How can a small protein hold on to a surface made of a short strand, proline-bearing loops and pieces of helix? Backbone groups need hydrogen-bond partners to replace water, while nonpolar side chains need neighbors of matching shape. That is the problem posed by this site on a nucleotidyltransferase domain-containing protein from Actinomycetes.

Target sequence: MTSRPMVGVGMPAALHLEAFGREIDAAFGHLPYLVGTAAVGKQWRDVDVRLILPDEEFDTLFPAVDPEQPDGRWGLLCAALSELARQRTGLPVDFQIQRMSVANDRYPGPRLALGIHDRNGQ

Starting minibinder, 63 residues: SILLYLFLIQFPKGKIPKSVEERVEIAIEIAKELVGDEYGYEYEYEYEYDEDGNLIVRVFVYN

Predicted complex (target, then binder):
Amino acid sequence: MTSRPMVGVGMPAALHLEAFGREIDAAFGHLPYLVGTAAVGKQWRDVDVRLILPDEEFDTLFPAVDPEQPDGRWGLLCAALSELARQRTGLPVDFQIQRMSVANDRYPGPRLALGIHDRNGQ
Amino acid sequence: SILLYLFLIQFPKGKIPKSVEERVEIAIEIAKELVGDEYGYEYEYEYEYDEDGNLIVRVFVYN
Repeated sequence: MTSRPMVGVGMPAALHLEAFGREIDAAFGHLPYLVGTAAVGKQWRDVDVRLILPDEEFDTLFPAVDPEQPDGRWGLLCAALSELARQRTGLPVDFQIQRMSVANDRYPGPRLALGIHDRNGQ
Repeated sequence: SILLYLFLIQFPKGKIPKSVEERVEIAIEIAKELVGDEYGYEYEYEYEYDEDGNLIVRVFVYN
């Protein structure tokens, strides 16, 4: 009996996320990652996908105008891309773009890159 | 041997397991869980640090 993958998503589901990962990479210049620790499976779990940007790149894309008013484009973009990922994969994807320093603190475990499998020229 | 899968596992800067052996073993174990670790599968790896100080381990699965 095989244990579940560490991130709660089996191999077929991870492959469904590959095309989404490649689109994110093409748009932002970085592959997103499947993060979080998978407990043994429930049929429906949030699938946490994170586009982790170096802090300077993140701050360039989402500059805070006011410390009390975070950038609304971040929230809308994350929500829109989560919905797109859910429609394309059929999985309950929670997609967020994150500063690397925040992601490294919040998700200290190993991460799985999404979108690497189709790079056959290497 | 035929390459079946390639995985890229990243360990965040500051959160990298102390021994190189442990880092590789964790990455290979993840790959085994993803593919189901059938009899006859062989595993190879490469590792490098990216420009931000994270550790990248690539795991190659052959049949």

All structures and binding effects described here are computed, and none has been measured. Each mutant is made from the running best, initially the starting design, and compared with it.

What happens with F11M in the binder's first strand, P12S in the following loop and E33D in its helix?

Prediction: The mutant ranks far lower. Binder Phe11 rests on target Pro110, and Pro12 on target Asn104, Pro108 and Arg111, while Glu33 only grazes the target. Losing both rings may loosen this patch, but the mutant has no reliable pose to inspect.

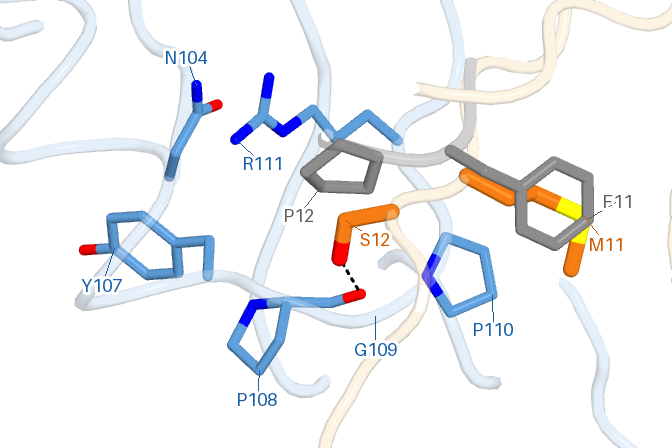
P12S and F11M near target Asn104, Pro108, Pro110 and Arg111, with old side chains gray, new ones orange and target residues blue. These views use one predicted model apiece and draw its polar contacts as dashes; the discussion ignores those that don't recur across predictions.

How do the first-strand swaps F7L and I9M fare alongside the loop swap K15R?

Prediction: They score far below the running best, with no dependable placement. Binder Phe7 originally meets target Leu112 and His117, Ile9 meets target Pro110, and Lys15 meets target Pro108. Each swap preserves nonpolar character or charge, which suggests that shape matters too.

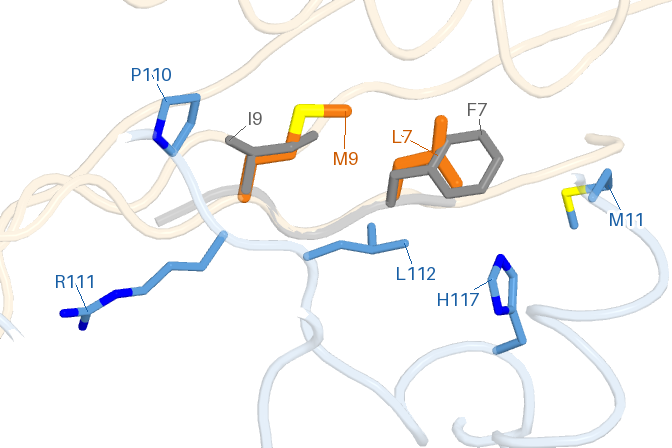
F7L and I9M laid onto the earlier pose, near target Pro110, Leu112 and His117.

What follows from I9E in the first strand, L34W in the helix and I56Y in the third strand?

Prediction: The modelled interface deteriorates sharply, and the pose becomes uncertain. Binder Ile9 and Leu34 normally cover target Pro110 and Leu112, respectively, whereas Ile56 has no lasting target contact. A charge in one nonpolar spot or a bulky indole in the other could be responsible.

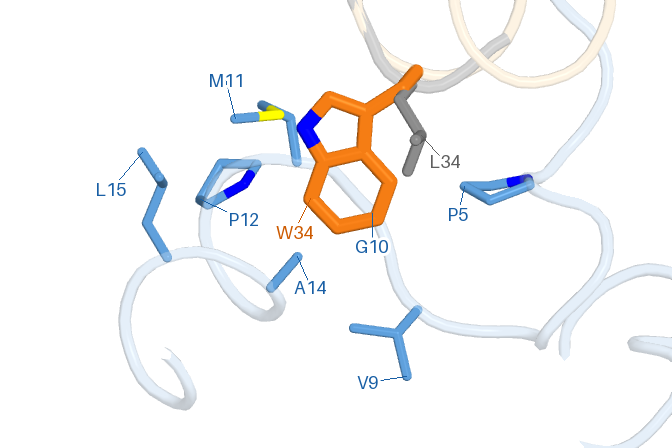
L34W laid onto the earlier pose, near target Pro5, Val9, Met11 and Ala14.

Where do L8M and Q10N in the first strand, with N54Y in the third, leave the design?

Prediction: It ranks much lower, without a settled pose. Binder Leu8 and Gln10 pair through their backbones with target Ala113 and Arg111, and Gln10 also hydrogen-bonds to target Tyr33. The new side chains might disturb this pairing, although tyrosine could instead crowd target Met100 and Asn104, which binder Asn54 only brushes.

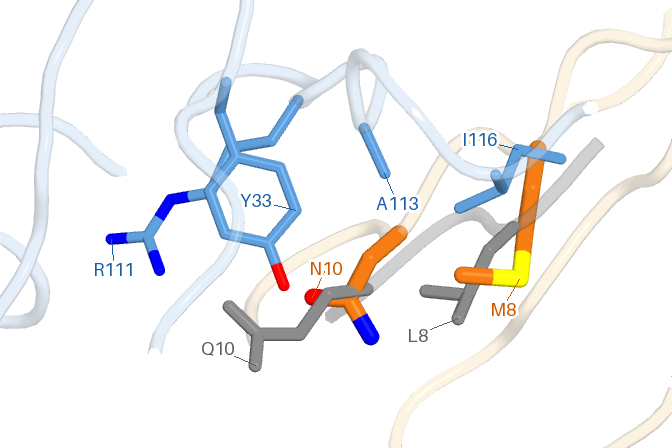
Q10N and L8M with target Tyr33, Arg111, Ala113 and Ile116.

What if F11M is combined with P12Q and N54L?

Prediction: This mutant scores far below the running best and cannot be placed with confidence. The binder again gives up the rings that meet target Pro108 and Pro110. Glutamine also lacks proline's backbone constraint, so the loop may loosen, but no single swap can be blamed.

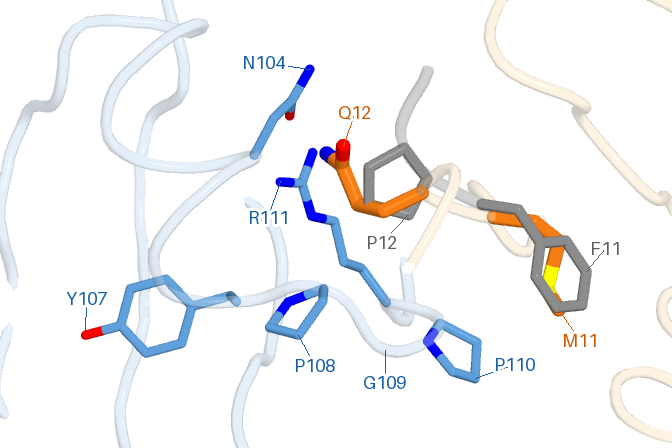
P12Q and F11M laid onto the earlier pose, near target Asn104, Pro108, Pro110 and Arg111.

What does I9W do alone in the first strand?

Prediction: The mutant ranks far lower. Tryptophan still touches target Pro110, as isoleucine does, but the binder adopts a different pose. The large, flat indole probably cannot fit the space that suits a compact, branched side chain.

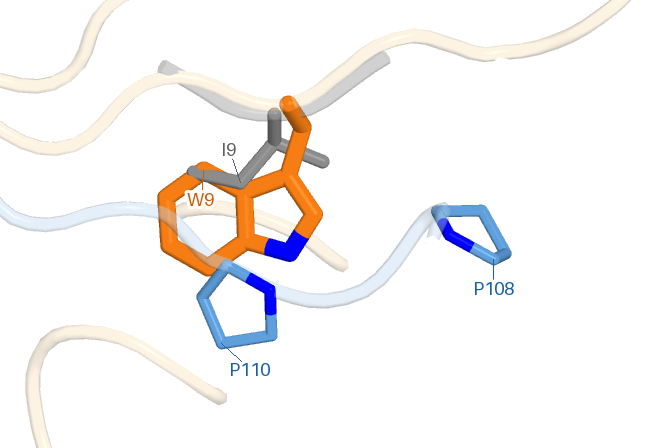
I9W near target Pro108 and Pro110, with the old binder laid onto the new pose.

How does the binder respond to F11V, L34P and the loop swap D52E?

Prediction: Its modelled interface deteriorates severely, leaving no trustworthy pose. The original side chains meet target Pro110, Leu112 and Met100, respectively. Proline is a plausible culprit because it lacks the amide hydrogen used in helical bonding, though the other swaps may contribute.

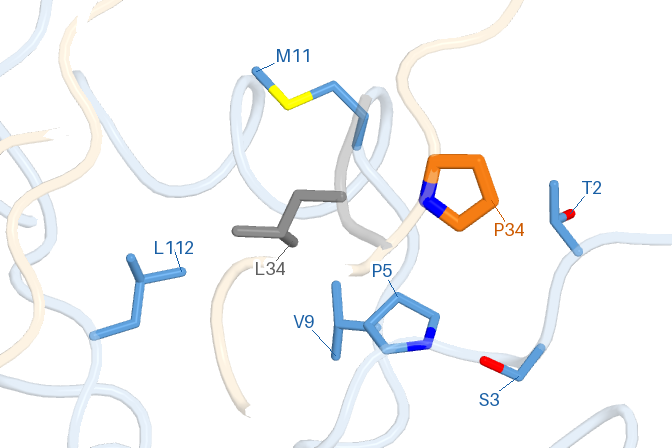
L34P laid onto the earlier pose, near target Pro5, Met11 and Leu112.

What comes of L6Y and F11K in the first strand, plus G36R just beyond the helix?

Prediction: The combination ranks much lower, and its placement is unresolved. Binder Leu6 makes a backbone hydrogen bond to target His117, which tyrosine could in principle keep, and Gly36 has no regular partner. Replacing the ring against target Pro110 with charged lysine may be costly, but that swap is not isolated.

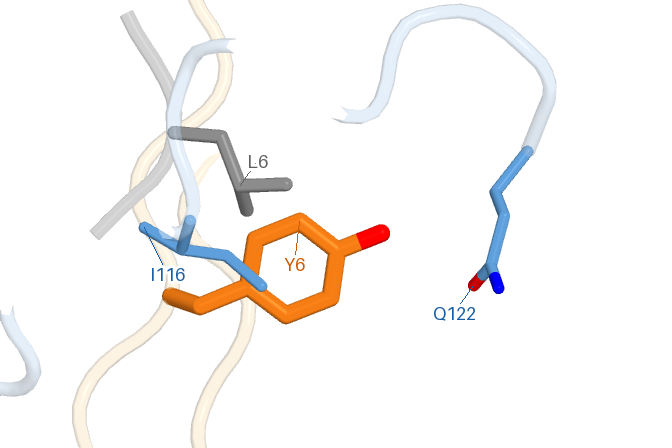
L6Y laid onto the earlier pose, near target Ile116 and Gln122.

How do F7L, I9K and Q10A behave together in the first strand?

Prediction: They score far below the running best, and no clear pose emerges. The swaps remove the ring against target Leu112, put a charge where isoleucine meets target Pro110, and delete the amide beside target Tyr33. Any of these could weaken the predicted binding.

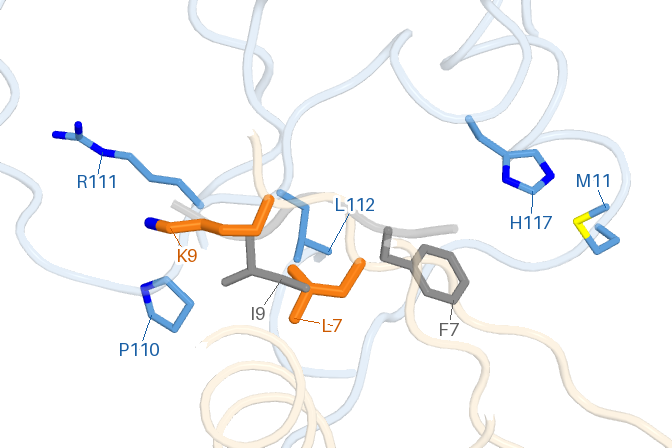
F7L and I9K with target Pro110, Arg111, Leu112 and His117.

What is the effect of V35I at the end of the helix?

Prediction: The mutant ranks higher and becomes the running best. Binder Val35 has no persistent target contact, while isoleucine, one carbon larger, just reaches target Arg4. So faint a contact hardly explains the gain, and better packing within the binder is another possibility.

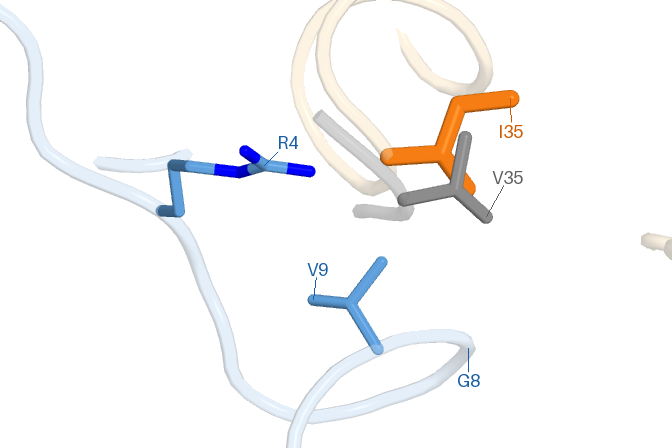
V35I with target Arg4, Gly8 and Val9.

With binder Ile35 carried forward, what does the loop swap D52Y do?

Prediction: The modelled interface deteriorates greatly. Aspartate lies against target Met100, but with tyrosine the pose shifts and the ring finds no steady partner. Aromatic rings often suit methionine, yet that pairing does not form in this mutant.

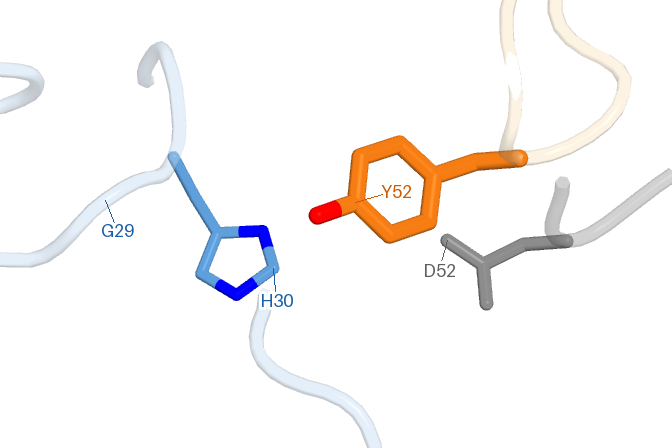
D52Y near target Gly29 and His30, with the old binder laid onto the new pose.

How does the first strand take I9S?

Prediction: This mutant ranks far lower. In the running best, binder Ile9 sits against target Leu112; serine only skims target Arg111 and Leu112, and the pose moves. Together with I9W, this suggests a need for a medium-sized nonpolar side chain.

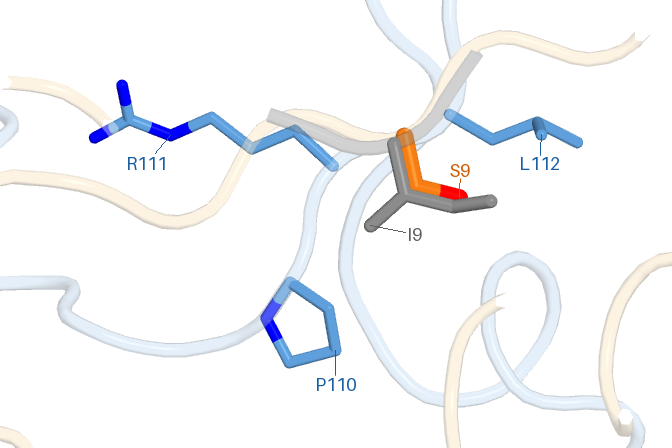
I9S with target Pro110, Arg111 and Leu112.

What happens when the helix receives L34Y alone?

Prediction: It scores far below the running best. Leucine covers target Leu112, whereas tyrosine meets target Met6 and Ala14 in a shifted pose. Binder Lys15 gains contact with target Pro108, but binder Asn54 loses its hydrogen bond to target Asn104. The ring seems too bulky for leucine's place.

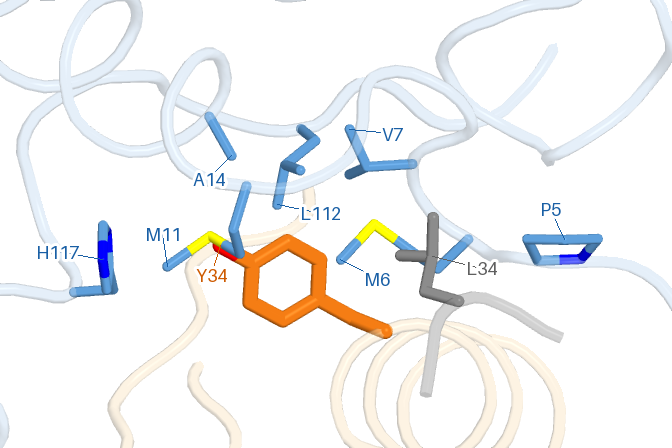
L34Y with target Met6, Ala14 and Leu112.

What results from I2E in the first strand, E33V in the helix and D52Y in a loop?

Prediction: The modelled interface improves, and all three swaps enter the running best. Binder Val33 settles against target Gly41, which glutamate only brushes, and binder Tyr52 reaches target Pro54 as well as Met100. Binder position 2 has no steady contact before or after. Closer nonpolar packing may explain the gain, but D52Y ranks far lower alone, so its effect appears to depend on its companions.

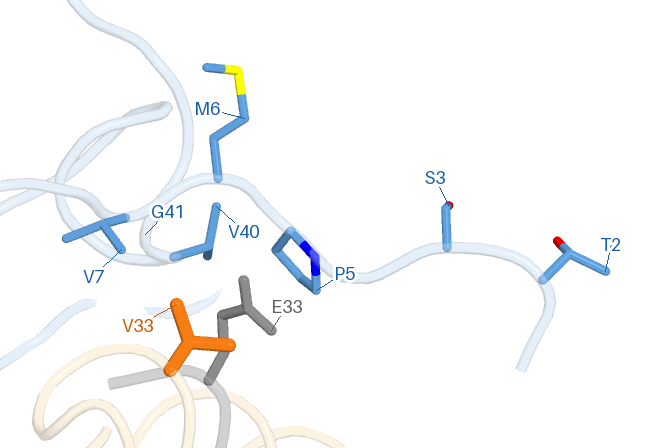
E33V with target Pro5, Val40 and Gly41.

How does L6Y fare with the loop swaps G14K and Y52D?

Prediction: The ranking is about level, and the running best stays. Binder Tyr6 keeps the backbone hydrogen bond to target His117 but leans on target Ile116 instead, and Lys14 adds contact with target Pro108. Binder Asp52 retains target Met100 while losing Pro54. The pose shifts, and gains may offset losses.

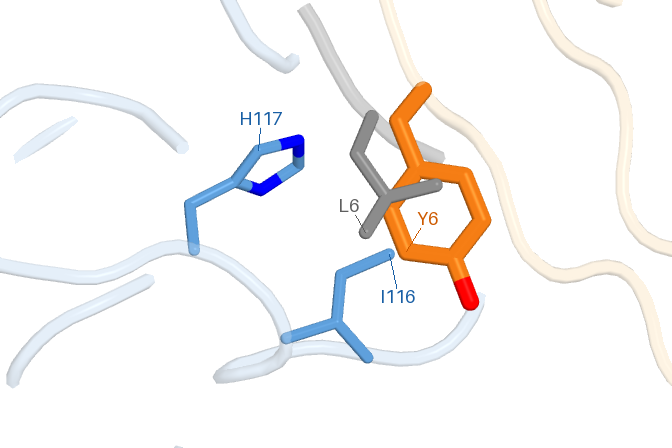
L6Y with target Ile116 and His117.

What if V33E and Y52D accompany V59I in the third strand?

Prediction: The mutant ranks lower. Binder Glu33 gives up target Gly41 for glancing contacts with Arg4 and Val7, binder Asp52 loses target Pro54, and binder position 59 remains without a steady partner. Since the previous mutant tolerates Y52D, losing valine is the likelier cost, though this is not tested alone.

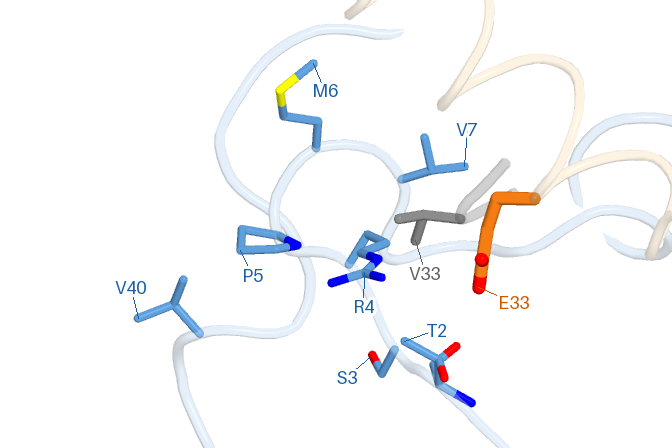
V33E with target Arg4, Val7 and Val40.

Where do Y5G, Q10N and F11L, all in the first strand, place the design?

Prediction: It scores above the running best and replaces it. Binder Asn10 preserves glutamine's hydrogen bonds to target Tyr33 and Arg111, and Leu11 takes over the contact with target Pro110. Binder Gly5 newly grazes target Ser3 and Arg4, while Ile9 loses contact with target Pro110. These contacts do not clearly explain the gain, but they show that a shorter amide and a nonaromatic side chain can serve here.

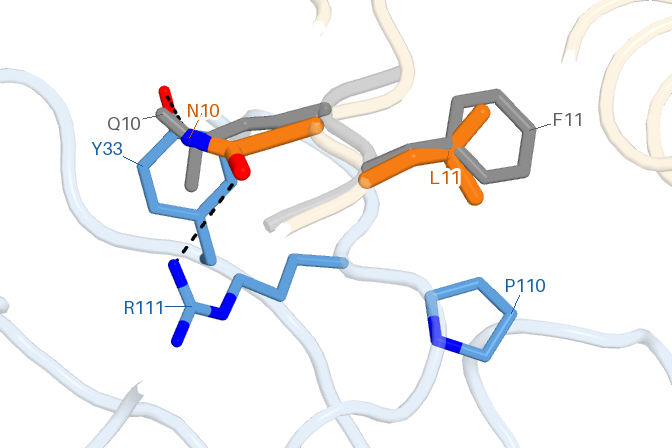
Q10N and F11L with target Tyr33, Pro110 and Arg111.

What do the strand swaps L3K and L4P do together with the loop swap K15L?

Prediction: The modelled interface deteriorates steeply, with no credible pose. Binder Leu3 and Lys15 touch the target only lightly, but Leu4 shares a backbone hydrogen bond with target Arg4. Proline cannot donate such a bond and fits strands poorly, making L4P the leading suspect.

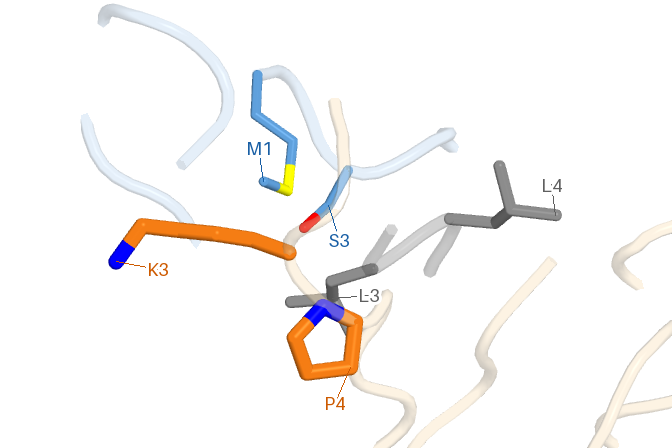
L3K and L4P laid onto the earlier pose, near target Met1 and Ser3.

How does N10Q fare with R23M and L34Q in the helix?

Prediction: The mutant scores about the same, so the swaps are not kept. Binder Gln10 makes the same contacts as asparagine, and position 23 has no steady partner either way. Binder Gln34 stays against target Leu112 and adds hydrogen bonds to the backbone of target Ala38 and Ala39, perhaps repaying the cost of burying an amide. Elsewhere, binder Ile9 and Ile26 gain contacts with target Leu112 and Pro110, respectively, while binder Leu6 loses its packing against target His117.

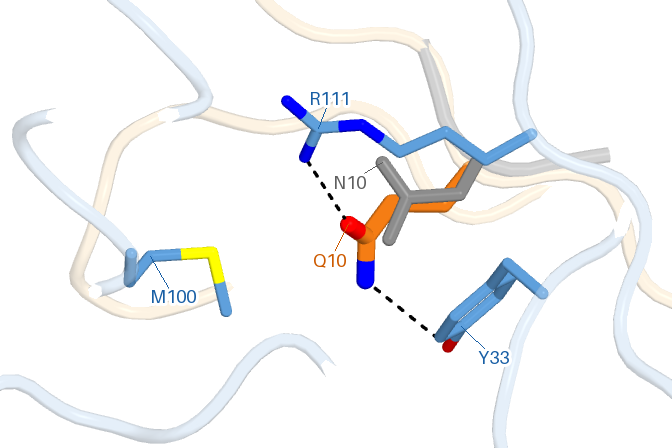
N10Q with target Tyr33, Met100 and Arg111.

The best design overall carries I2E, Y5G, Q10N, F11L, E33V, V35I and D52Y. It ranks far higher than the start, and its interface is predicted with confidence.

Final sequence: SELLGLFLINLPKGKIPKSVEERVEIAIEIAKVLIGDEYGYEYEYEYEYDEYGNLIVRVFVYN

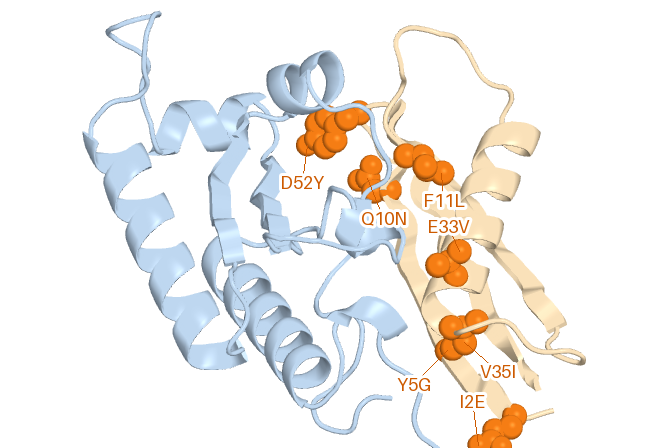
The whole final complex, with the target pale blue, the binder pale orange and side chains that differ from the start as orange spheres.

The predictions favor a binder whose first strand offers the target its backbone: binder Leu4, Leu6, Leu8 and Asn10 hydrogen-bond to target Arg4, His117, Ala113 and Arg111, respectively. Either asparagine or glutamine at binder position 10 supplies an amide for target Tyr33. Nonpolar side chains surround these bonds, with binder Leu6 and Leu8 against target Ile116, Phe7 against target Leu112, Leu11 against target Pro110 and Pro12 against target Pro108. Isoleucine is the preferred choice among those tried at binder position 9.

On the binder's helix, the predictions favor modestly sized aliphatic side chains: Ile30 against target Val40 and Pro110, Val33 against target Gly41, Ile35 against target Arg4, and Leu34 against target Leu112, where glutamine also appears tolerable. Binder Asn54 adds a hydrogen bond to target Asn104, and Tyr52 covers target Pro54 and Met100, though only in combination with other swaps. The clearest things to avoid are tryptophan or serine at binder position 9 and a bulky aromatic at 34. Combined swaps also argue, less firmly, against charge at binder positions 9 and 11, losing the rings of Phe7 or Pro12, and proline within the first strand or the helix.